Changing a minibinder against a winged helix domain

The target is a winged helix DNA-binding domain-containing protein from Bacteroidota, and the sequence used may be just one domain of it.

Target sequence: MFKELNPLLHSELRLAIMSILVSVEEAEFSYLKQQTGATAGNLSVQIDKLNKAEYVEVIKTFKGKMPCTICKITPKGLEAFEEYVDALKSYITLPRV

Starting binder, a minibinder of 90 residues: MSIEEFYDEQFREIKEKKLSPEEASELADAAMAKVEEALRKKADRVNKAEATGDPNLPKLRKELEEFKKAYTKDTSRFEKAVIEYVEENQ

Folding the sequences together gives this model.
């Protein structure tokens, strides 16, 4: 039976953001931009969507005299990502030879 | 030109030219990068003054702190406006 894929995570960019944050637990916005290749504006929009869902925590601070935005995976975000990966398995059937 | 006036001009261009979400995001990225570069230049002047014992240090620190306050306020407003524009035009 095909399981429902979380629409918020069923997006190339949002899935990439989540995948990175699950791996490193937290990252600077600049790192996420570099790794995804997204524009800052689009990345901001997608992170805002993930933050509103409580999957990602956003901390705006200063690193010395310069601004720094830190994104962190939340426990809820980690659980949602694991559920998404598990649901995706229902769509993956390879023929045996 | 103040940070606010610069961002208002940038957002006006987005709206007047009816930029696509991708084009608006690219323009916003460039705009925020320019403002951040201005902040970096002010921070560098303070760092140099600290290293050399410059008697202007208190004035330079005050100017940096005032610029950081305006930066925080005006960049947040601009970013929110661009996010709303992109979401409305997807």
């Amino acid at each position: 039976m095909f399981k429902e894929l979380n629409p918020l995570l069923h997006s190339e960019l949002r899935l990439a953001i989540m995948s990175i944050l699950v791996s490193v637990e937290e990252a600077e916005f600049s790192y996420l931009k570099q790794q995804t290749g997204a524009t800052a504006g689009n990345l901001s929009v997608q992170i805002d969507k993930l933050n509103k869902a409580e999957y990602v925590e956003v901390i705006k601070t200063f690193k010395g005299k310069m601004p720094c935005t830190i994104c962190k995976i939340t426990p809820k975000g980690l659980e949602a990502f694991e559920e998404y990966v598990d649901a995706l398995k229902s769509y993956i059937t390879l023929p045996r030879v | 030109m103040s940070i606010e006036e610069f961002y208002d001009e940038q957002f006006r261009e987005i709206k007047e030219k009816k930029l696509s979400p991708e084009e608006a995001s690219e323009l916003a990225d460039a705009a925020m990068a320019k403002v951040e570069e201005a902040l970096r230049k002010k921070a560098d002047r303070v760092n140099k003054a600290e290293a050399t014992g410059d008697p202007n240090l208190p004035k330079l620190r005050k100017e940096l702190e005032e610029f950081k306050k305006a930066y925080t306020k005006d960049t947040s407003r601009f970013e929110k406006a661009v996010i709303e524009y992109v979401e409305e035009n997807q």

The target site has a helical part, with Ala40, Gly41, Ser44, Val45, Asp48 and Lys49, and a strand-and-loop part, with Lys60, Phe62, Lys65, Met66 and Pro67. The binder meets it with its second and third helices. All structures and binding changes here are computed predictions, not observations.

Each mutant is built on the working design, the best so far, and compared with it. Residues belong to the binder unless assigned to the target.

1. The predicted outcome of L64A with Y71F for engagement of the target is a large loss. In the starting design's third helix, Leu64 lies against target Lys65 and Tyr71 against target Pro67. Alanine removes most of one side chain, and phenylalanine removes the hydroxyl of the other. The mutant has no reliable modelled placement, and either change could be responsible.

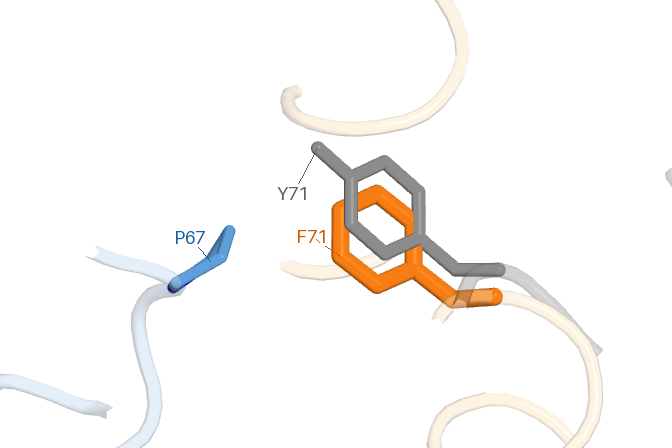
Y71F beside target Pro67, with the old side chain gray, the new one orange and target residues blue, as in all the close-ups. In every panel, a dashed line is a polar contact in that particular model; the discussion ignores those that don't recur across predictions.

2. E26K with L64Q gives a much worse predicted binder. Glu26, in the second helix, only grazes target Thr39, and lysine reverses its charge. Glutamine puts a polar amide where Leu64 meets target Lys65. A lysine's hydrocarbon stem suits a nonpolar neighbor, so that change may be costly, but the mutant's position is too uncertain to tell.

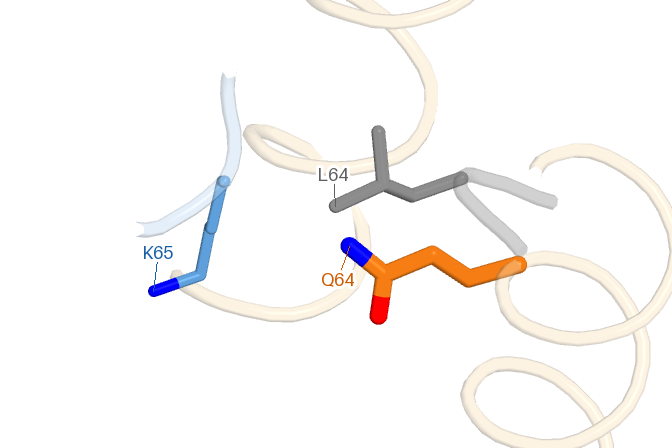
L64Q beside target Lys65.

3. The modelled grip of the L39R, A43I, L64R mutant loosens greatly. Leu39 normally rests against target Met66 and Pro67, while Ala43 and Leu64 flank target Lys65. The changes bring two positive charges and extra bulk to a largely nonpolar contact beside a positive residue. That plausibly explains why no dependable complex emerges. The starting design stays.

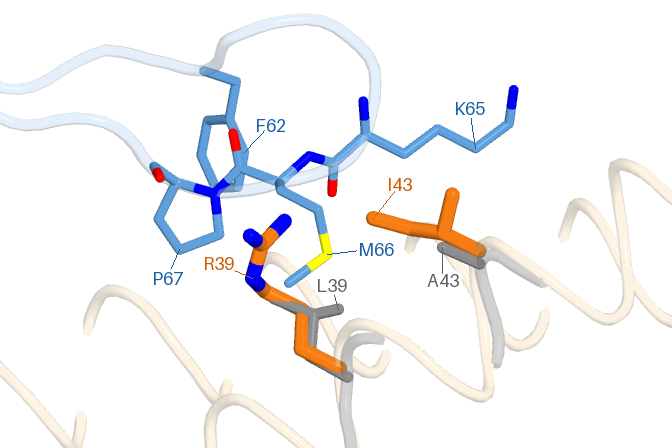
L39R and A43I near target Lys65, Met66 and Pro67, with the mutant laid onto the earlier design's pose.

4. The K68L mutant is dropped, as it is predicted to bind far worse. Lys68, in the third helix, lies against target Phe62. Leucine might seem a natural partner for an aromatic ring, yet the mutant cannot be placed with confidence. Lysine's reach or its charge may matter here.

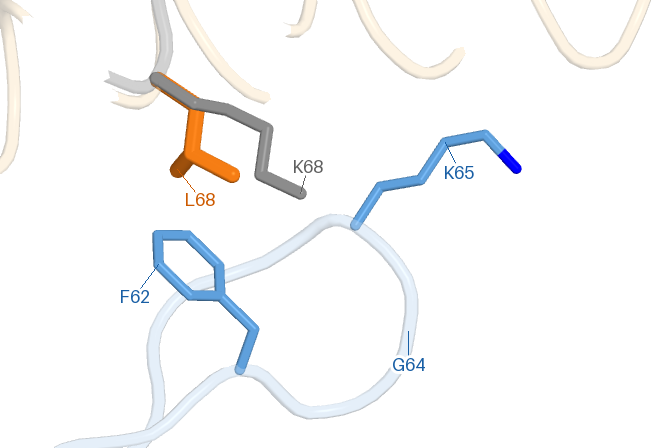
K68L near target Phe62 and Lys65, with the mutant laid onto the earlier design's pose.

5. For Y71T with E79K, the computed outcome is a large loss. Glu79 makes a hydrogen bond to target Ser44 and a salt bridge with target Lys60, so lysine there would turn attraction into repulsion. Threonine also removes the ring that meets target Pro67. Both look harmful, but without a trustworthy structure their effects cannot be separated.

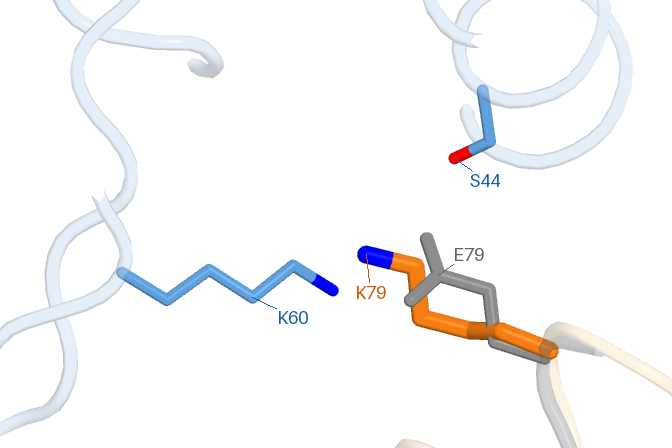
E79K near target Ser44 and Lys60, with the mutant laid onto the earlier design's pose.

6. S25N with E87I makes a much better predicted binder. Glu87, near the end of the third helix, sits close to the like charge of target Asp48. Isoleucine removes that charge and settles against target Lys49. In the second helix, Asn25 keeps serine's contact with target Gly41, and nearby Asp29 gains a hydrogen bond to that glycine's backbone. Relief of repulsion and a closer fit may both contribute. This mutant becomes the working design.

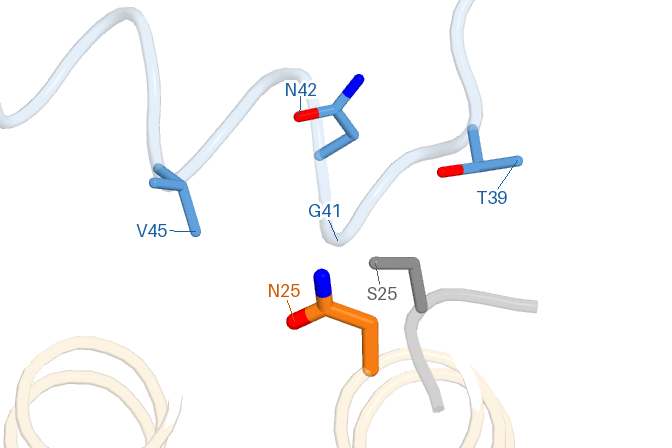
S25N near target Thr39, Gly41, Asn42 and Val45.

7. The predicted grip of the D54S mutant neither tightens nor loosens appreciably. Position 54 lies in a loop, and neither aspartate nor serine makes a lasting contact with the target, which probably explains the indifference. Asp54 is retained.

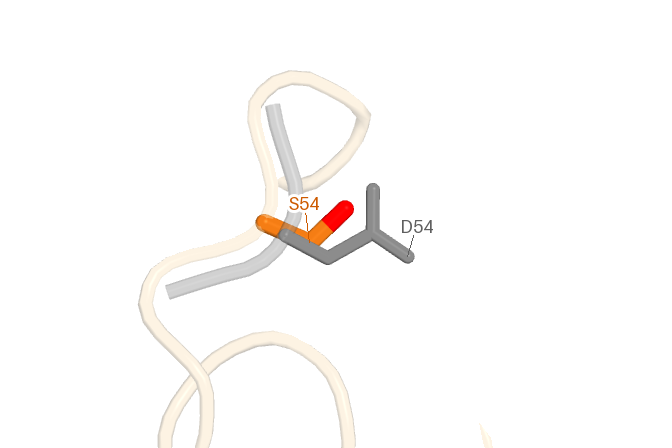
D54S, with no target residue close enough to be drawn.

8. The N25G mutant is set aside, with far weaker predicted binding. Asn25 rests against target Gly41, whereas glycine hardly reaches it. New contacts from Asp29 to the backbone of target Ala40 and from Ile83 to target Val45 do not compensate. Because the target's glycine has no side chain, the binder probably must fill that space, and a glycine may also destabilize the binder's helix.

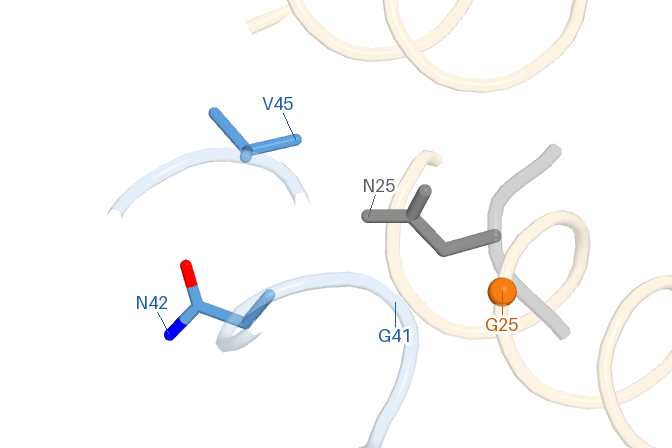
N25G near target Gly41, Asn42 and Val45.

9. The predicted outcome of R61Q, K80Q and E84D together is an improvement. None of the original residues, all in the third helix, touches the target steadily. Afterward Gln80 brushes target Asp48 and Lys52, and Ile87 gains contact with target Val45, while Gln61 and Asp84 stay clear. Removing two positive charges may suit a lysine-rich site, but the contacts explain little and no single change can be credited. All three enter the working design.

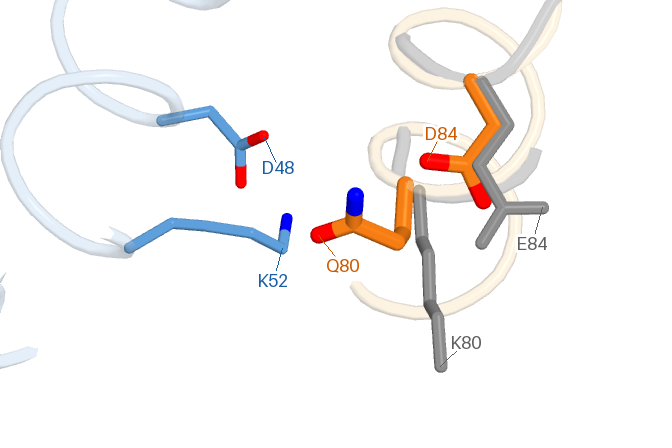
K80Q and E84D near target Asp48 and Lys52.

10. L39V with V46I yields a worse predicted binder. In the second helix, the shorter Val39 keeps target Pro67 but loses Met66, and Ile46 meets target Lys65 as valine does. Tyr71 gains target Phe62, but Glu50 loses its salt bridge with target Lys65, and Asp29 loses target Ala40 and Gly41. Such scattered losses suggest that the helix shifts. Neither change is kept.

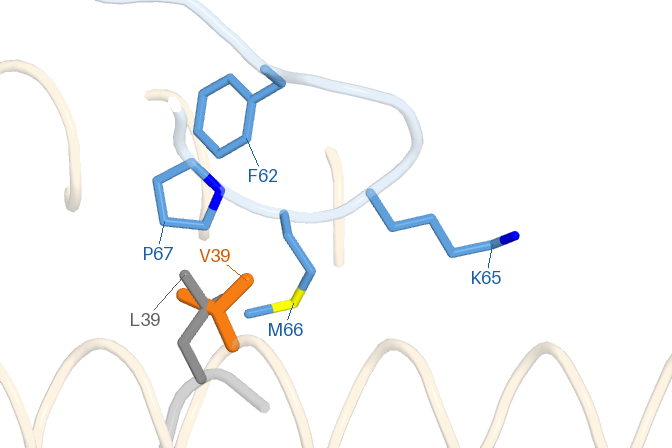
L39V near target Phe62, Lys65, Met66 and Pro67.

11. The computed grip of the T72Y mutant loosens sharply. Thr72, in the third helix, only skims target Phe62. Tyrosine reaches target Lys60, Thr61, Phe62 and Pro67, and makes hydrogen bonds to the backbone of target Thr61 and Cys68. These added contacts do not explain the loss, though the ring may be too bulky to fit without strain. Thr72 stays.

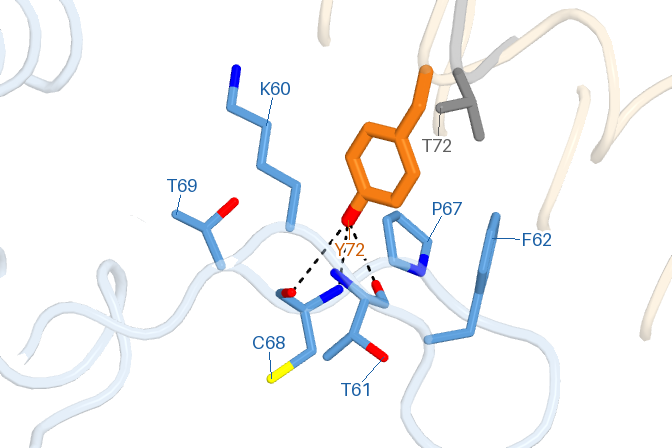
T72Y among target Lys60, Thr61, Phe62, Pro67 and Cys68.

12. The D29Y, E36M, I87E mutant is discarded, being predicted to bind much worse. Tyrosine replaces the aspartate that bonds to the backbone of target Gly41, and methionine replaces the glutamate against target Pro67. Glu87 gives up a nonpolar partner for target Val45 and Lys49 and restores the charge near Asp48. No credible complex results. The starting design has one despite Glu87, so that change is probably not the whole cause.

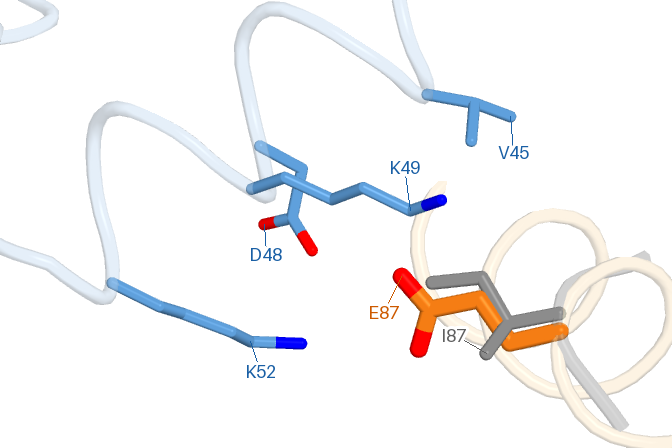
I87E near target Val45, Asp48, Lys49 and Lys52.

13. For K68R, Q80M and I87F, the modelled outcome is a large loss. Arg68 still meets target Phe62, Met80 grazes target Asp48, and Phe87 still meets target Val45 and Lys49. Elsewhere, Asp29 loses its bond to target Gly41, Ile83 leaves target Ser44, and Val86 leaves target Val45. The larger side chains may keep their own contacts while pushing neighbors away. The working design stands.

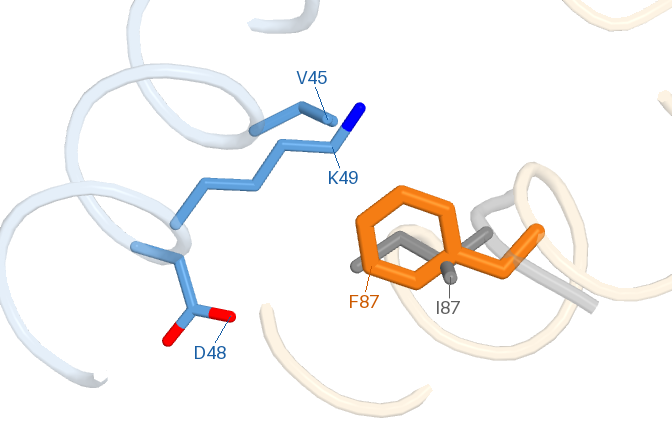
I87F near target Val45, Asp48 and Lys49.

14. D29E, E50D and I83M produce a far worse predicted binder. The longer Glu29 loses the bond to target Gly41 and only brushes target Lys33 and Ala40. The shorter Asp50 loses the salt bridge with target Lys65. Met83 keeps target Ser44, Val45 and Asp48, but Glu79, Val86 and Ile87 each lose an interaction. Preserving charge appears insufficient when reach changes, and none of the three is kept.

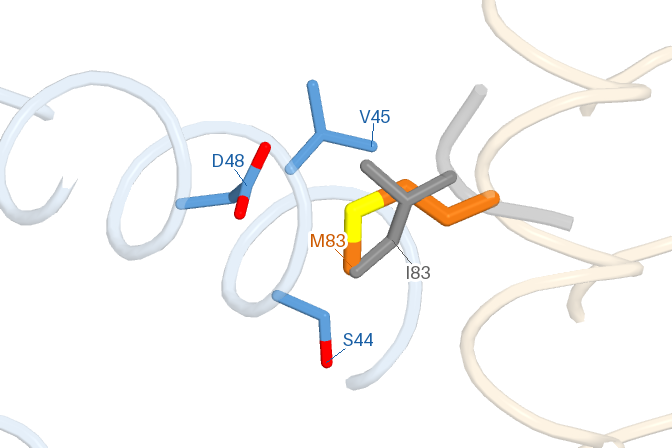
I83M near target Ser44, Val45 and Asp48.

15. The predicted grip of the L64F mutant tightens. Phenylalanine lies against target Lys65 as leucine does, and Tyr71 gains contact with target Phe62. The ring probably offers a broader surface to the lysine's stem, and aromatic faces can also attract a positive charge. This change, made alone, earns the credit and joins the working design.

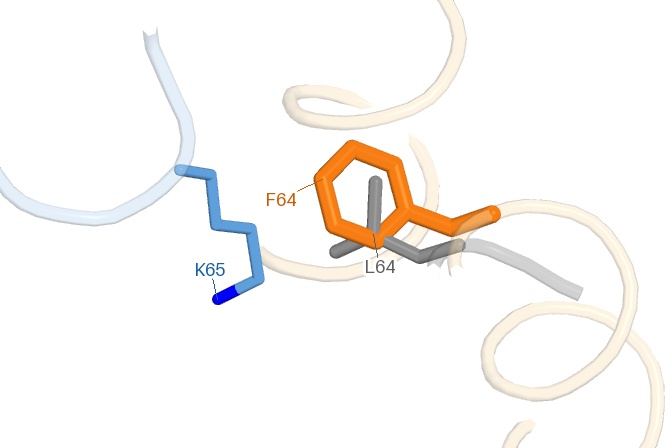
L64F beside target Lys65.

16. The E36Y, R40M, I87V mutant is dropped for much weaker predicted binding. Tyr36 and Met40 keep their predecessors' contacts with target Pro67 and Met66, respectively. The smaller Val87 loses target Lys49 and scarcely reaches Val45. Leu39 trades target Met66 for Phe62, and Asn47 moves against target Lys65, while Asp29 loses target Ala40 and Gly41. A looser hold on the target's helix is a plausible cause.

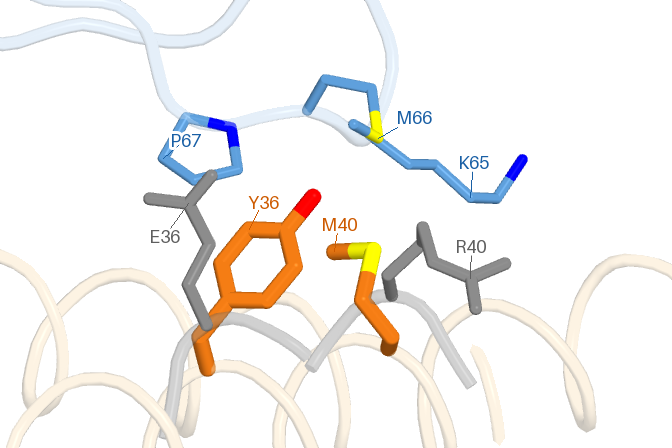
E36Y and R40M near target Lys65, Met66 and Pro67.

17. The predicted outcome of N25Q with F64W is a loss. Gln25 still meets target Gly41 and Trp64 still meets target Lys65, but Leu39 loses target Met66. Both replacements are larger, and either may exceed the space available. Neither is adopted.

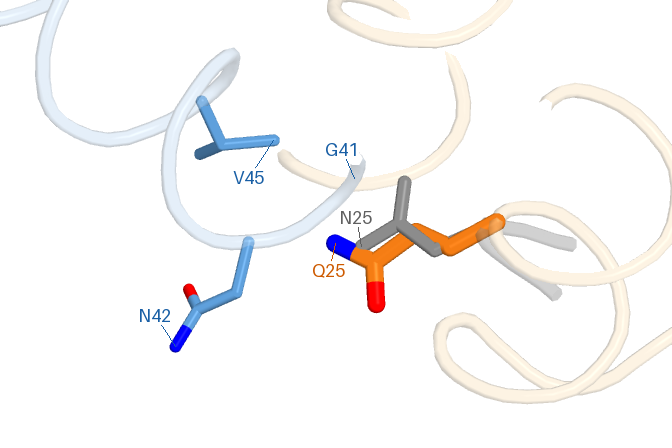
N25Q near target Gly41, Asn42 and Val45.

The best design overall is mutant 15, carrying S25N, R61Q, L64F, K80Q, E84D and E87I. It is predicted to bind far better than the start, with a confidently modelled interface.

Final sequence: MSIEEFYDEQFREIKEKKLSPEEANELADAAMAKVEEALRKKADRVNKAEATGDPNLPKLQKEFEEFKKAYTKDTSRFEQAVIDYVIENQ

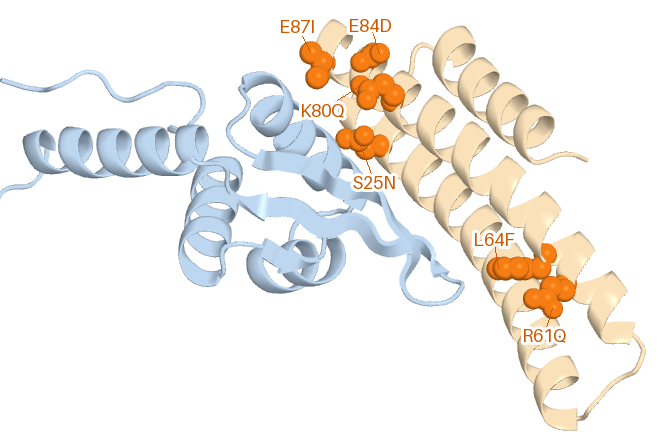
The final complex, with the target pale blue, the binder pale orange and side chains that differ from the start as orange spheres.

On the target's helix, the predictions favor a compact side chain, Asn25, against target Gly41, with Asp29 bonding to that glycine's backbone. Medium-sized nonpolar residues, Ile83, Val86 and Ile87, cover target Val45, and Gln90 makes a hydrogen bond to target Lys49. Glu79 links the two parts of the site through target Ser44 and Lys60.

At the strands and loop, the predictions favor surrounding target Lys65 with Ala43, Val46 and the ring of Phe64, while Asn47 and Glu50 supply a hydrogen bond and a salt bridge. Glu36, Leu39, Arg40, Lys68 and Tyr71 cover target Phe62, Met66 and Pro67.

The clearest changes to avoid are glycine at 25, leucine at 68 and tyrosine at 72, each predicted to be very costly alone. Combined changes also caution, less firmly, against placing like charges near target Asp48, Lys60 or Lys65, and against altering the length of the acids at 29 and 50.